Engineer: A tryptophan on a helix stands out at this site on the target, a FabA-like domain protein from Spirochaetales.

The target sequence is: MESETIRENLPQRIERDALIDLLPHKGKMFLLSRVTQHDTEAHTITSEYDITPECIFYEAASDGVPTWAGFEFMAQGISALTGITNKTLGRYPRPGFILSVSKFKAAVPYLKSGTTIVMKIKEDYRAEMTYSYNCELFASASDGEPAVSSTITVMETEDIMNLFKDE

The starting 67-residue minibinder is: GKRLAGVILLPVTPPGADEDSPAVEHVVLRMISGKWHIVFRTYDRKKAEKEFEKTVKEAIEERRARQ

The predicted pose of the binder on its target:
């Protein structure tokens, strides 16, 4: 009846300072403000980012962030789900990175400074070390339709990191 | 879109595109010093694929020169 394995439970809402310990990104390239929901059994996560002029992708002409950068916000949502999952299960972290970004649809050209964008991520498919995610990015929590949607496929393995290492 | 050697080919369906015949803008991005930079963008898929391959080759050669 009782489980013999003790696992770490993380709160549904996780603020930026606690997220930094779970993710490899640093400084201005750390594109998460918080996690507001996660379900490691259903493989879903909701993350948020507060857009300010300090964002690494900020463009003064639009007073916002171009939606092509949305793939990175969504990818960091995937990284948060993976980090939480490993922590919850007591597993060692495994590095991963993007193999492909497909079906990338942008409903608007920019995401405005002064807003909080919401990334909703759900695992679609997995095979061996490859994981595919359906990703949606909403321009605000009250929007019923995504500003960006995409399928992002990642690979998790220590052996492959050297072949796909970013510069 | 593909990613290789810190380079991504991102096929973007822009706002208002016709679902039956969507115009797709292909954006070639390269990771440089921790940030994605647009290297090339076009609506011509084959031209984008050529620029992607060129950019990947450049990235690999620069990595080898630093090692």
């Amino acid at each position: 009846m009782e489980s013999e394995t003790i696992r770490e439970n993380l709160p549904q809402r996780i603020e930026r300072d606690a997220l930094i310990d779970l993710l490899p990104h640093k400084g201005k390239m750390f594109l998460l403000s918080r996690v507001t929901q996660h379900d490691t059994e259903a493989h879903t996560i909701t993350s948020e980012y507060d857009i300010t002029p300090e964002c690494i992708f900020y463009e003064a002409a639009s007073d916002g962030v171009p939606t092509w950068a949305g793939f990175e916000f969504m990818a960091q949502g995937i990284s948060a789900l993976t980090g939480i999952t490993n922590k919850t299960l007591g597993r060692y972290p495994r590095p991963g990175f993007i193999l492909s970004v497909s079906k990338f649809k942008a409903a608007v050209p920019y995401l405005k400074s002064g807003t909080t964008i919401v990334m909703k991520i759900k695992e679609d498919y997995r095979a061996e070390m490859t994981y595919s995610y359906n990703c949606e990015l909403f321009a605000s929590a009250s929007d019923g339709e995504p500003a960006v949607s995409s399928t992002i496929t990642v690979m998790e393995t220590e052996d492959i990191m050297n072949l796909f290492k970013d510069e | 879109g593909k990613r290789l050697a810190g380079v991504i080919l991102l096929p973007v369906t822009p706002p208002g595109a016709d679902e039956d015949s969507p115009a797709v803008e292909h954006v070639v991005l390269r990771m440089i010093s921790g940030k994605w930079h647009i290297v090339f963008r076009t609506y011509d898929r084959k031209k984008a694929e050529k620029e992607f391959e060129k950019t990947v080759k450049e990235a690999i050669e620069e990595r080898r020169a630093r090692q």

How do they meet?

Analyst: All structures and outcomes here come from computation, and none from experiment. That tryptophan, target W68, and nearby F71 lie against the binder's strands, while the binder's backbone hydrogen-bonds to target L99, V101, F104 and A106. Each variant is built on and compared with the reference, the best design so far.

Engineer: What does G1N do, in the binder's first strand?

Analyst: Predicted binding is far weaker. G1 makes a backbone hydrogen bond with target V101, whereas the variant has no reliable placement. Adding a side chain may crowd this strand pairing.

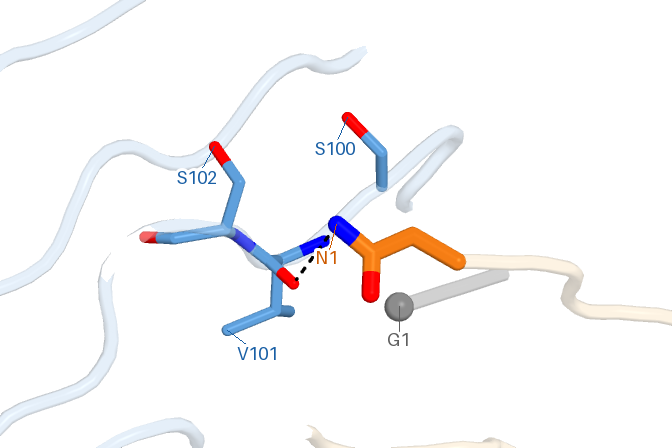
G1N is shown by target S100, V101 and S102, with the old side chain gray, the new one orange and target residues blue. Only one of the repeated predictions is pictured each time, with dashes for its possible hydrogen bonds; a bond that most other predictions lack is treated as absent in the text.

Engineer: And W36R, in the fourth strand?

Analyst: It is a much poorer predicted binder. W36 rests against target F57, W68, F71 and E72 and hydrogen-bonds to E72. With arginine, no dependable complex emerges, suggesting that a charge complementary to E72 cannot replace a broad ring among aromatics.

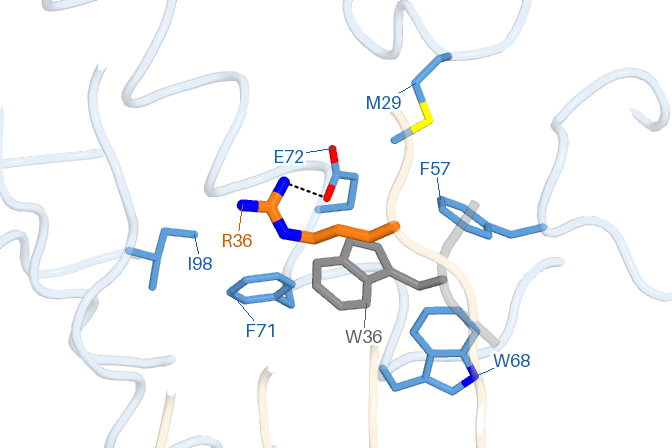
W36R is shown with target M29, F57, W68, F71, E72 and I98.

Engineer: What about I38V, along the same strand?

Analyst: That change is predicted to boost binding greatly, and it enters the reference. Both side chains touch target W68. Binder P15 loses target A106 and V108, and binder W36 loses F57, so the contacts do not explain the gain. Valine, one carbon smaller, may simply fit more easily.

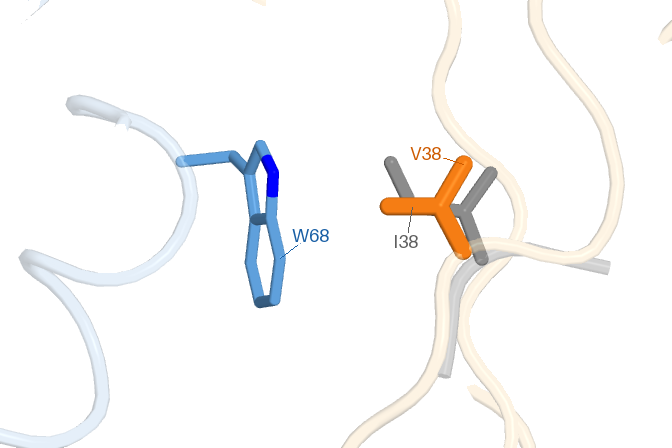
I38V is shown beside target W68.

Engineer: How does G1Y fare?

Analyst: It is a far poorer predicted binder. Where glycine pairs with target V101, tyrosine leaves the binding arrangement uncertain. As with asparagine, the position may need glycine's small size or backbone freedom.

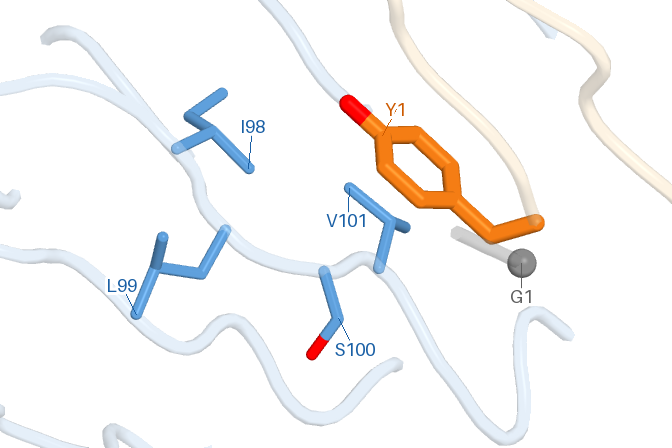
G1Y appears with target I98, L99, S100 and V101.

Engineer: What happens with L10D, in the second strand?

Analyst: Predicted binding becomes much weaker. L10 nestles among target W68, V101 and F104, and the aspartate variant cannot be placed with confidence. Burying a charge among those nonpolar groups is probably costly.

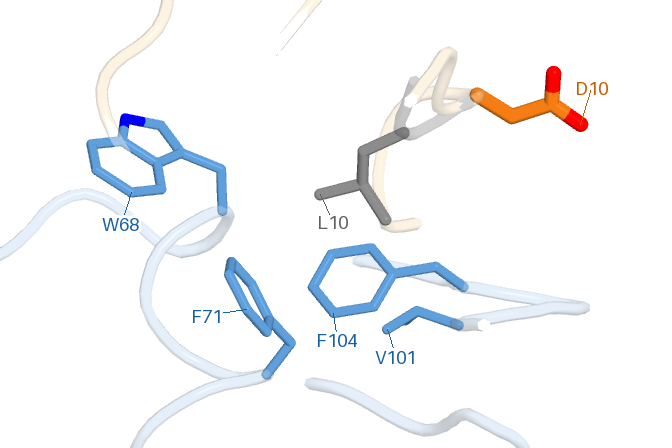
L10D is overlaid on the earlier design's pose, with target W68, F71, V101 and F104.

Engineer: And T13I, in the loop that follows?

Analyst: This is a better predicted binder and becomes the reference. Isoleucine keeps threonine's backbone hydrogen bonds to target F104 and A106 and its contact with K105, and also reaches K103. Lysines have long hydrocarbon stems, which plausibly suit the greasier side chain.

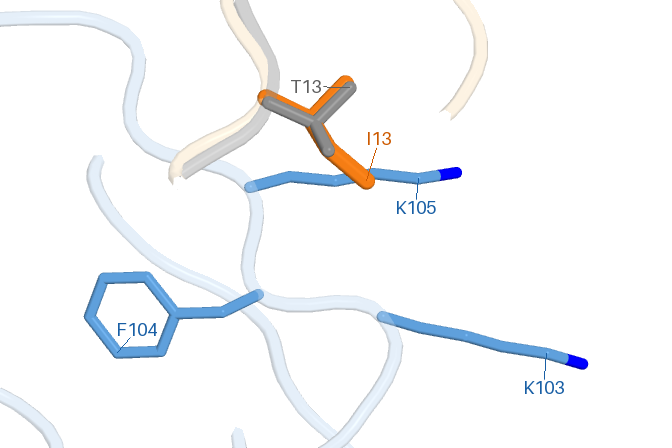
T13I is shown with target K103, F104 and K105.

Engineer: What does R3A do, in the first strand?

Analyst: Predicted binding is about the same, so the reference stays. There, R3 touches target F97 and forms a salt bridge with E167. Alanine instead meets I98 and L99, keeping the backbone bond to L99. Binder I8 gains target I98, and binder W36 gains packing with F57 and E72, perhaps offsetting the lost bridge.

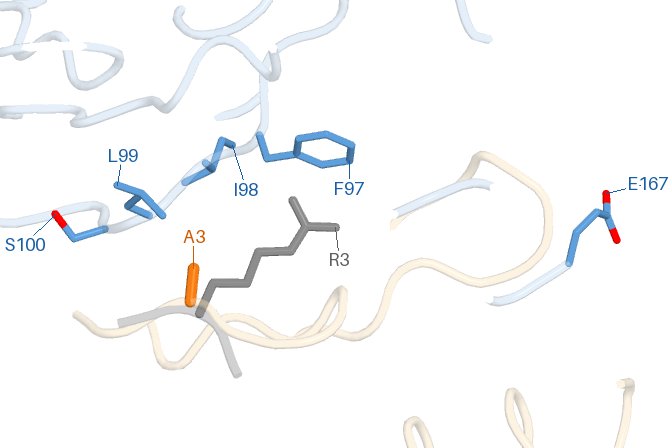
R3A appears with target F97, I98, L99, S100 and E167.

Engineer: Suppose G1I, P11L and I13A come together?

Analyst: They are predicted to diminish binding sharply. In the reference, G1 pairs with target V101, P11 grazes F104, and I13 lies against K103 and K105. The variant has no trustworthy placement. Losing glycine is a plausible cause, given the other replacements there, but no change is isolated.

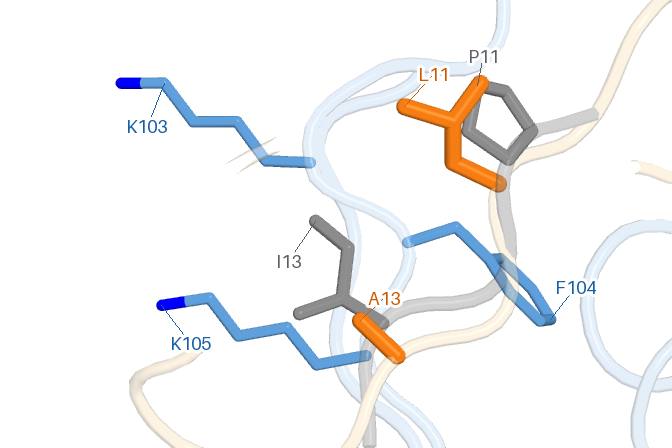
I13A and P11L are overlaid on the earlier design's pose, with target K103, F104 and K105.

Engineer: What about I8L, in the second strand?

Analyst: It is a comparable predicted binder and is not adopted. Leucine keeps isoleucine's contact with target F71 and adds V101, while binder R63 stops packing against target D166. Either isomer seems to suit this nonpolar patch.

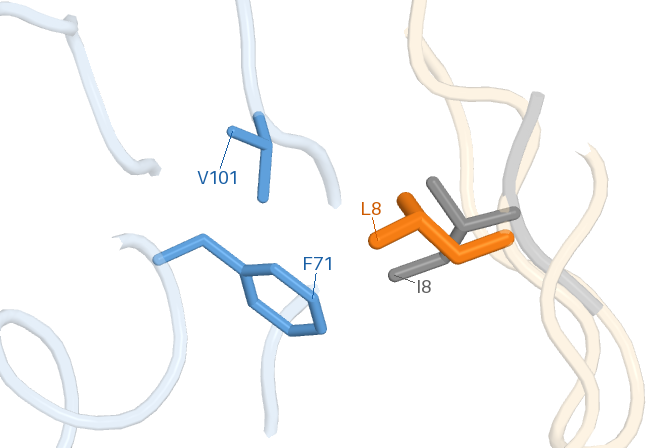
I8L is shown with target F71 and V101.

Engineer: And S33D, in the loop before the fourth strand?

Analyst: Predicted binding is essentially unchanged, and serine stays. Neither residue holds a lasting contact with the target, which probably explains why the charge is tolerated. Binder R63 again loses its packing with target D166.

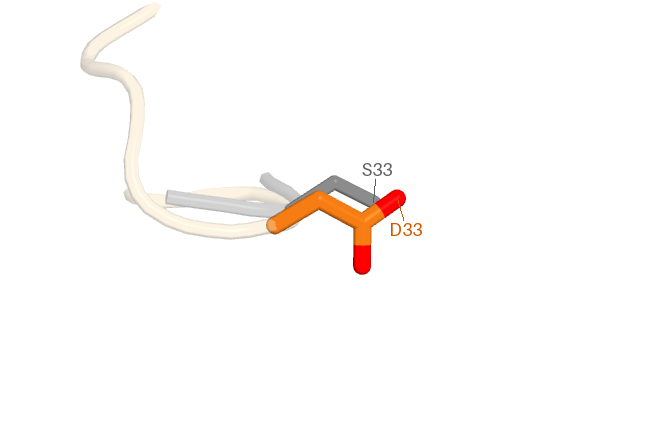
S33D is shown with no target residue near enough to draw.

Engineer: How does the loop change P14L fare?

Analyst: It is a poorer predicted binder. Proline and leucine both only brush target A106, and binder W36 regains target F57, so contacts offer no clear reason. Proline's rigidity may steady the neighboring backbone bonds of binder I13.

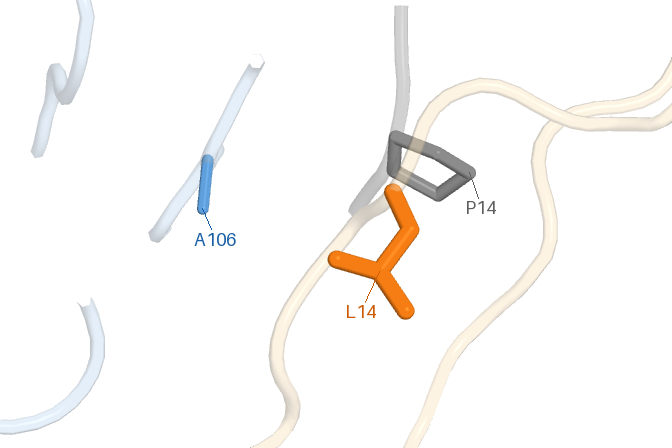
P14L appears beside target A106.

Engineer: What about R3P?

Analyst: Predicted binding stays about level, and the reference stands. Proline touches target I98 and L99 in place of F97 and E167 and, having no amide hydrogen, loses the backbone bond to L99. Binder K2 gains target S100, and binder I8 moves from F71 to V101. The new packing may compensate.

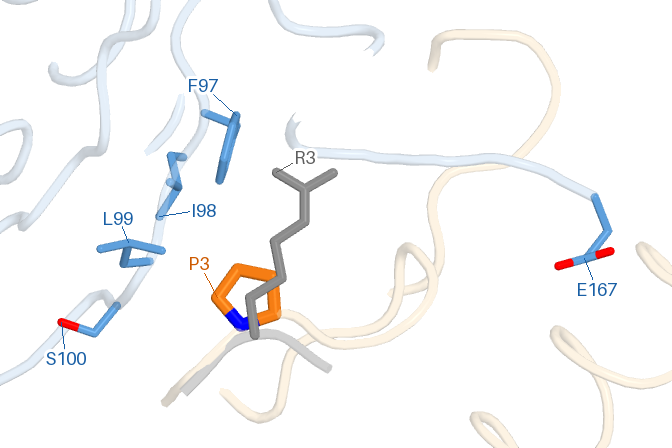
R3P is shown with target F97, I98, L99, S100 and E167.

Engineer: And G34F, W36S and R63Y together?

Analyst: Predicted binding is far weaker, and the binder shifts position. Its loop residue 34 goes from skimming target M29 to touching P24 and H25. S36 still hydrogen-bonds to target E72 but loses W68 and F71. On the binder's helix, Y63 meets target M161 and F164, giving up arginine's bonds to the K165 and D166 backbone. Binder K35 also loses its bond to target I56 and its contact with F57. Removing the tryptophan ring likely contributes, though the effects cannot be separated.

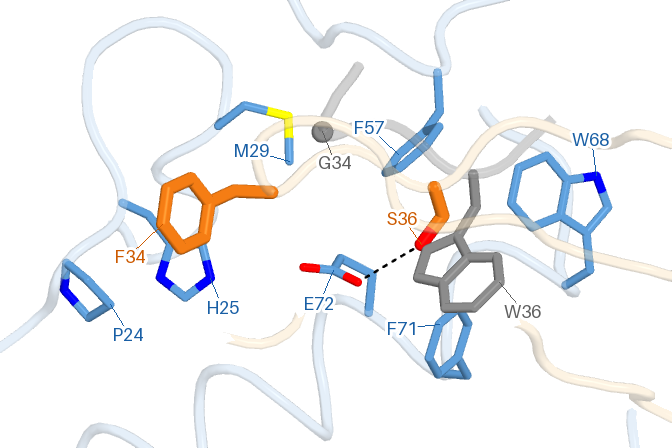
W36S and G34F appear with target P24, H25, M29, F57, W68, F71 and E72.

Engineer: What does I13W do?

Analyst: It makes little difference to predicted binding, so isoleucine remains. The backbone bonds to target F104 and A106 survive, but packing with K103 and K105 goes. Binder I8, W36 and R63 also lose packing with target F71, W68 and D166, respectively. Why these losses cost so little is unclear.

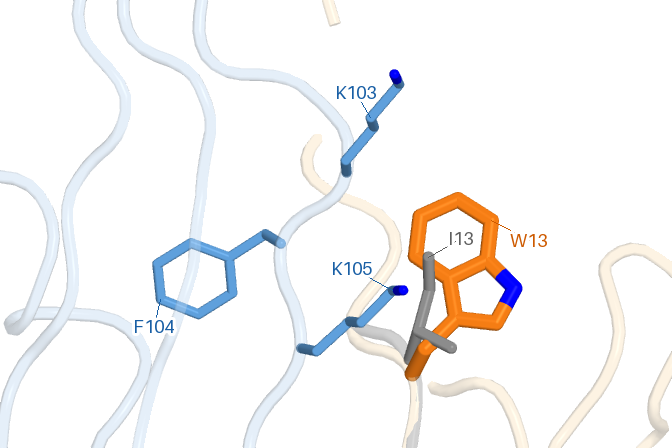
I13W is shown with target K103, F104 and K105.

Engineer: And I8V?

Analyst: This change is predicted to diminish binding. Valine still touches target F71, but binder R3, K35 and R63 lose packing with target F97, F57 and D166, respectively, while binder W36 gains F57. Since leucine is tolerated, valine may be too short here.

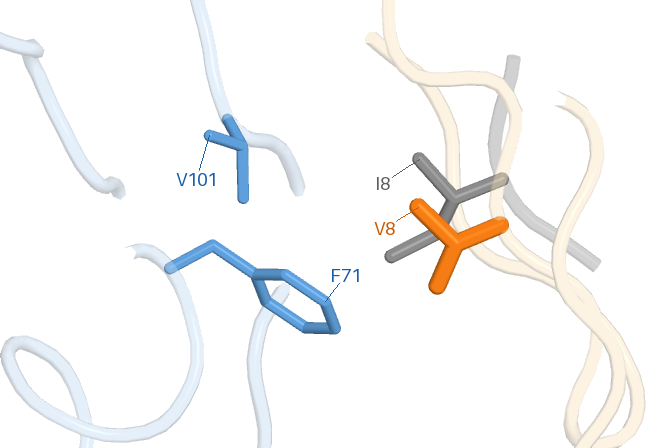
I8V appears with target F71 and V101.

Engineer: What about combining R3A, I8L and V27L?

Analyst: Predicted binding is stronger, and all three enter the reference. A3 trades target F97 and E167 for I98, keeping the backbone bond to L99, and L8 adds V101 to F71. In the binder's third strand, V27 has no persistent contact, whereas L27 reaches target W68. Binder W36 also gains packing with E72. Because R3A and I8L are each neutral alone, V27L may be what matters, but it could depend on them.

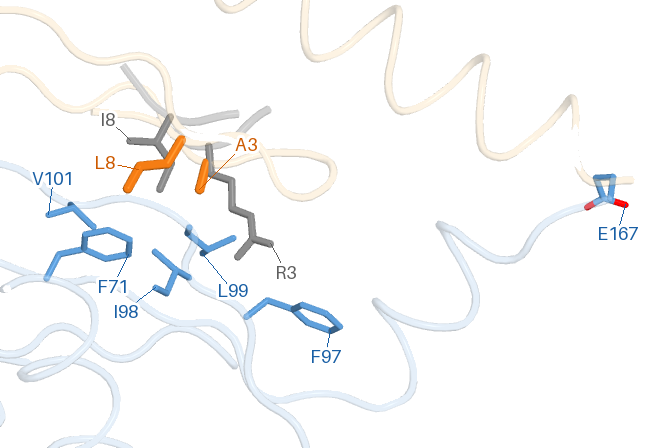
R3A and I8L are shown with target F71, F97, I98, L99, V101 and E167.

Engineer: And K2R, L10P and R63N together?

Analyst: That variant is a much poorer predicted binder. In the reference, K2 lightly touches target L99 and S100, L10 sits among W68, V101 and F104, and R63 forms a salt bridge with D166. The variant has no convincing bound arrangement. Proline may distort the second strand, although the other changes could contribute.

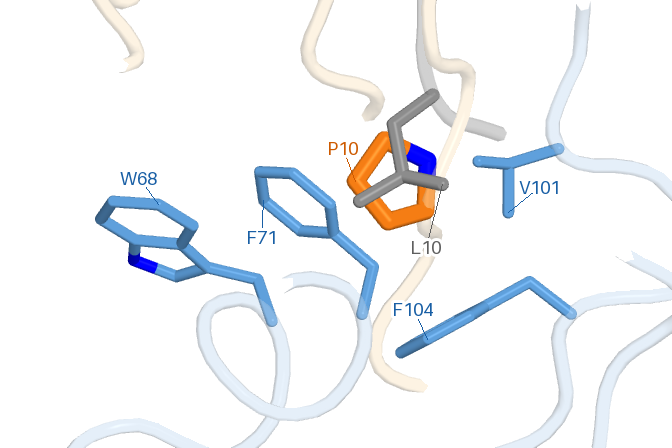
L10P is overlaid on the earlier design's pose, with target W68, F71, V101 and F104.

Engineer: Which design ranks highest?

Analyst: The one carrying R3A, I8L, T13I, V27L and I38V, a far better predicted binder than the start, with a confidently modelled interface.

Its sequence is: GKALAGVLLLPVIPPGADEDSPAVEHLVLRMISGKWHVVFRTYDRKKAEKEFEKTVKEAIEERRARQ

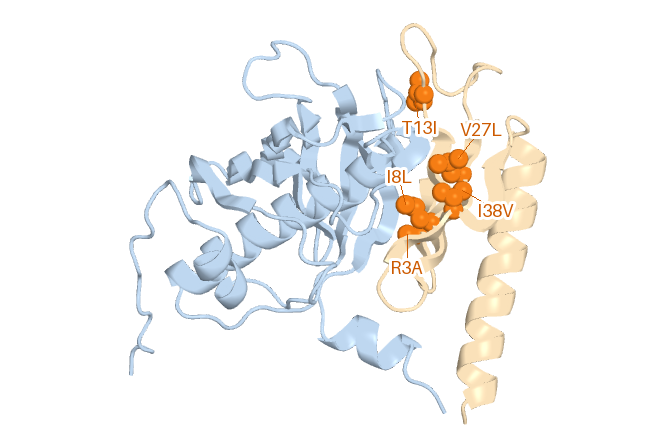
The final complex shows the target in pale blue and the binder in pale orange, with side chains that differ from the start as orange spheres.

Engineer: So what does this target want from a binder?

Analyst: The predictions favor a closely fitted nonpolar surface over target W68, F71, V101 and F104. On the binder, that means tryptophan at 36, which also bonds to target E72, leucine at 10, leucine or isoleucine at 8, and valine over isoleucine at 38. L27 is favored alongside A3 and L8, while V12 and L29, never varied, complete the surface.

They also favor backbone pairing with target V101, F104 and A106, through binder glycine at 1 and isoleucine or tryptophan at 13, with proline at 14. Binder positions 3 and 33 are more forgiving. The predictions argue against adding a side chain at 1, putting charge at 10 or 36, shortening 8 or swapping P14 for leucine, and, less certainly, against proline at 10 or serine at 36.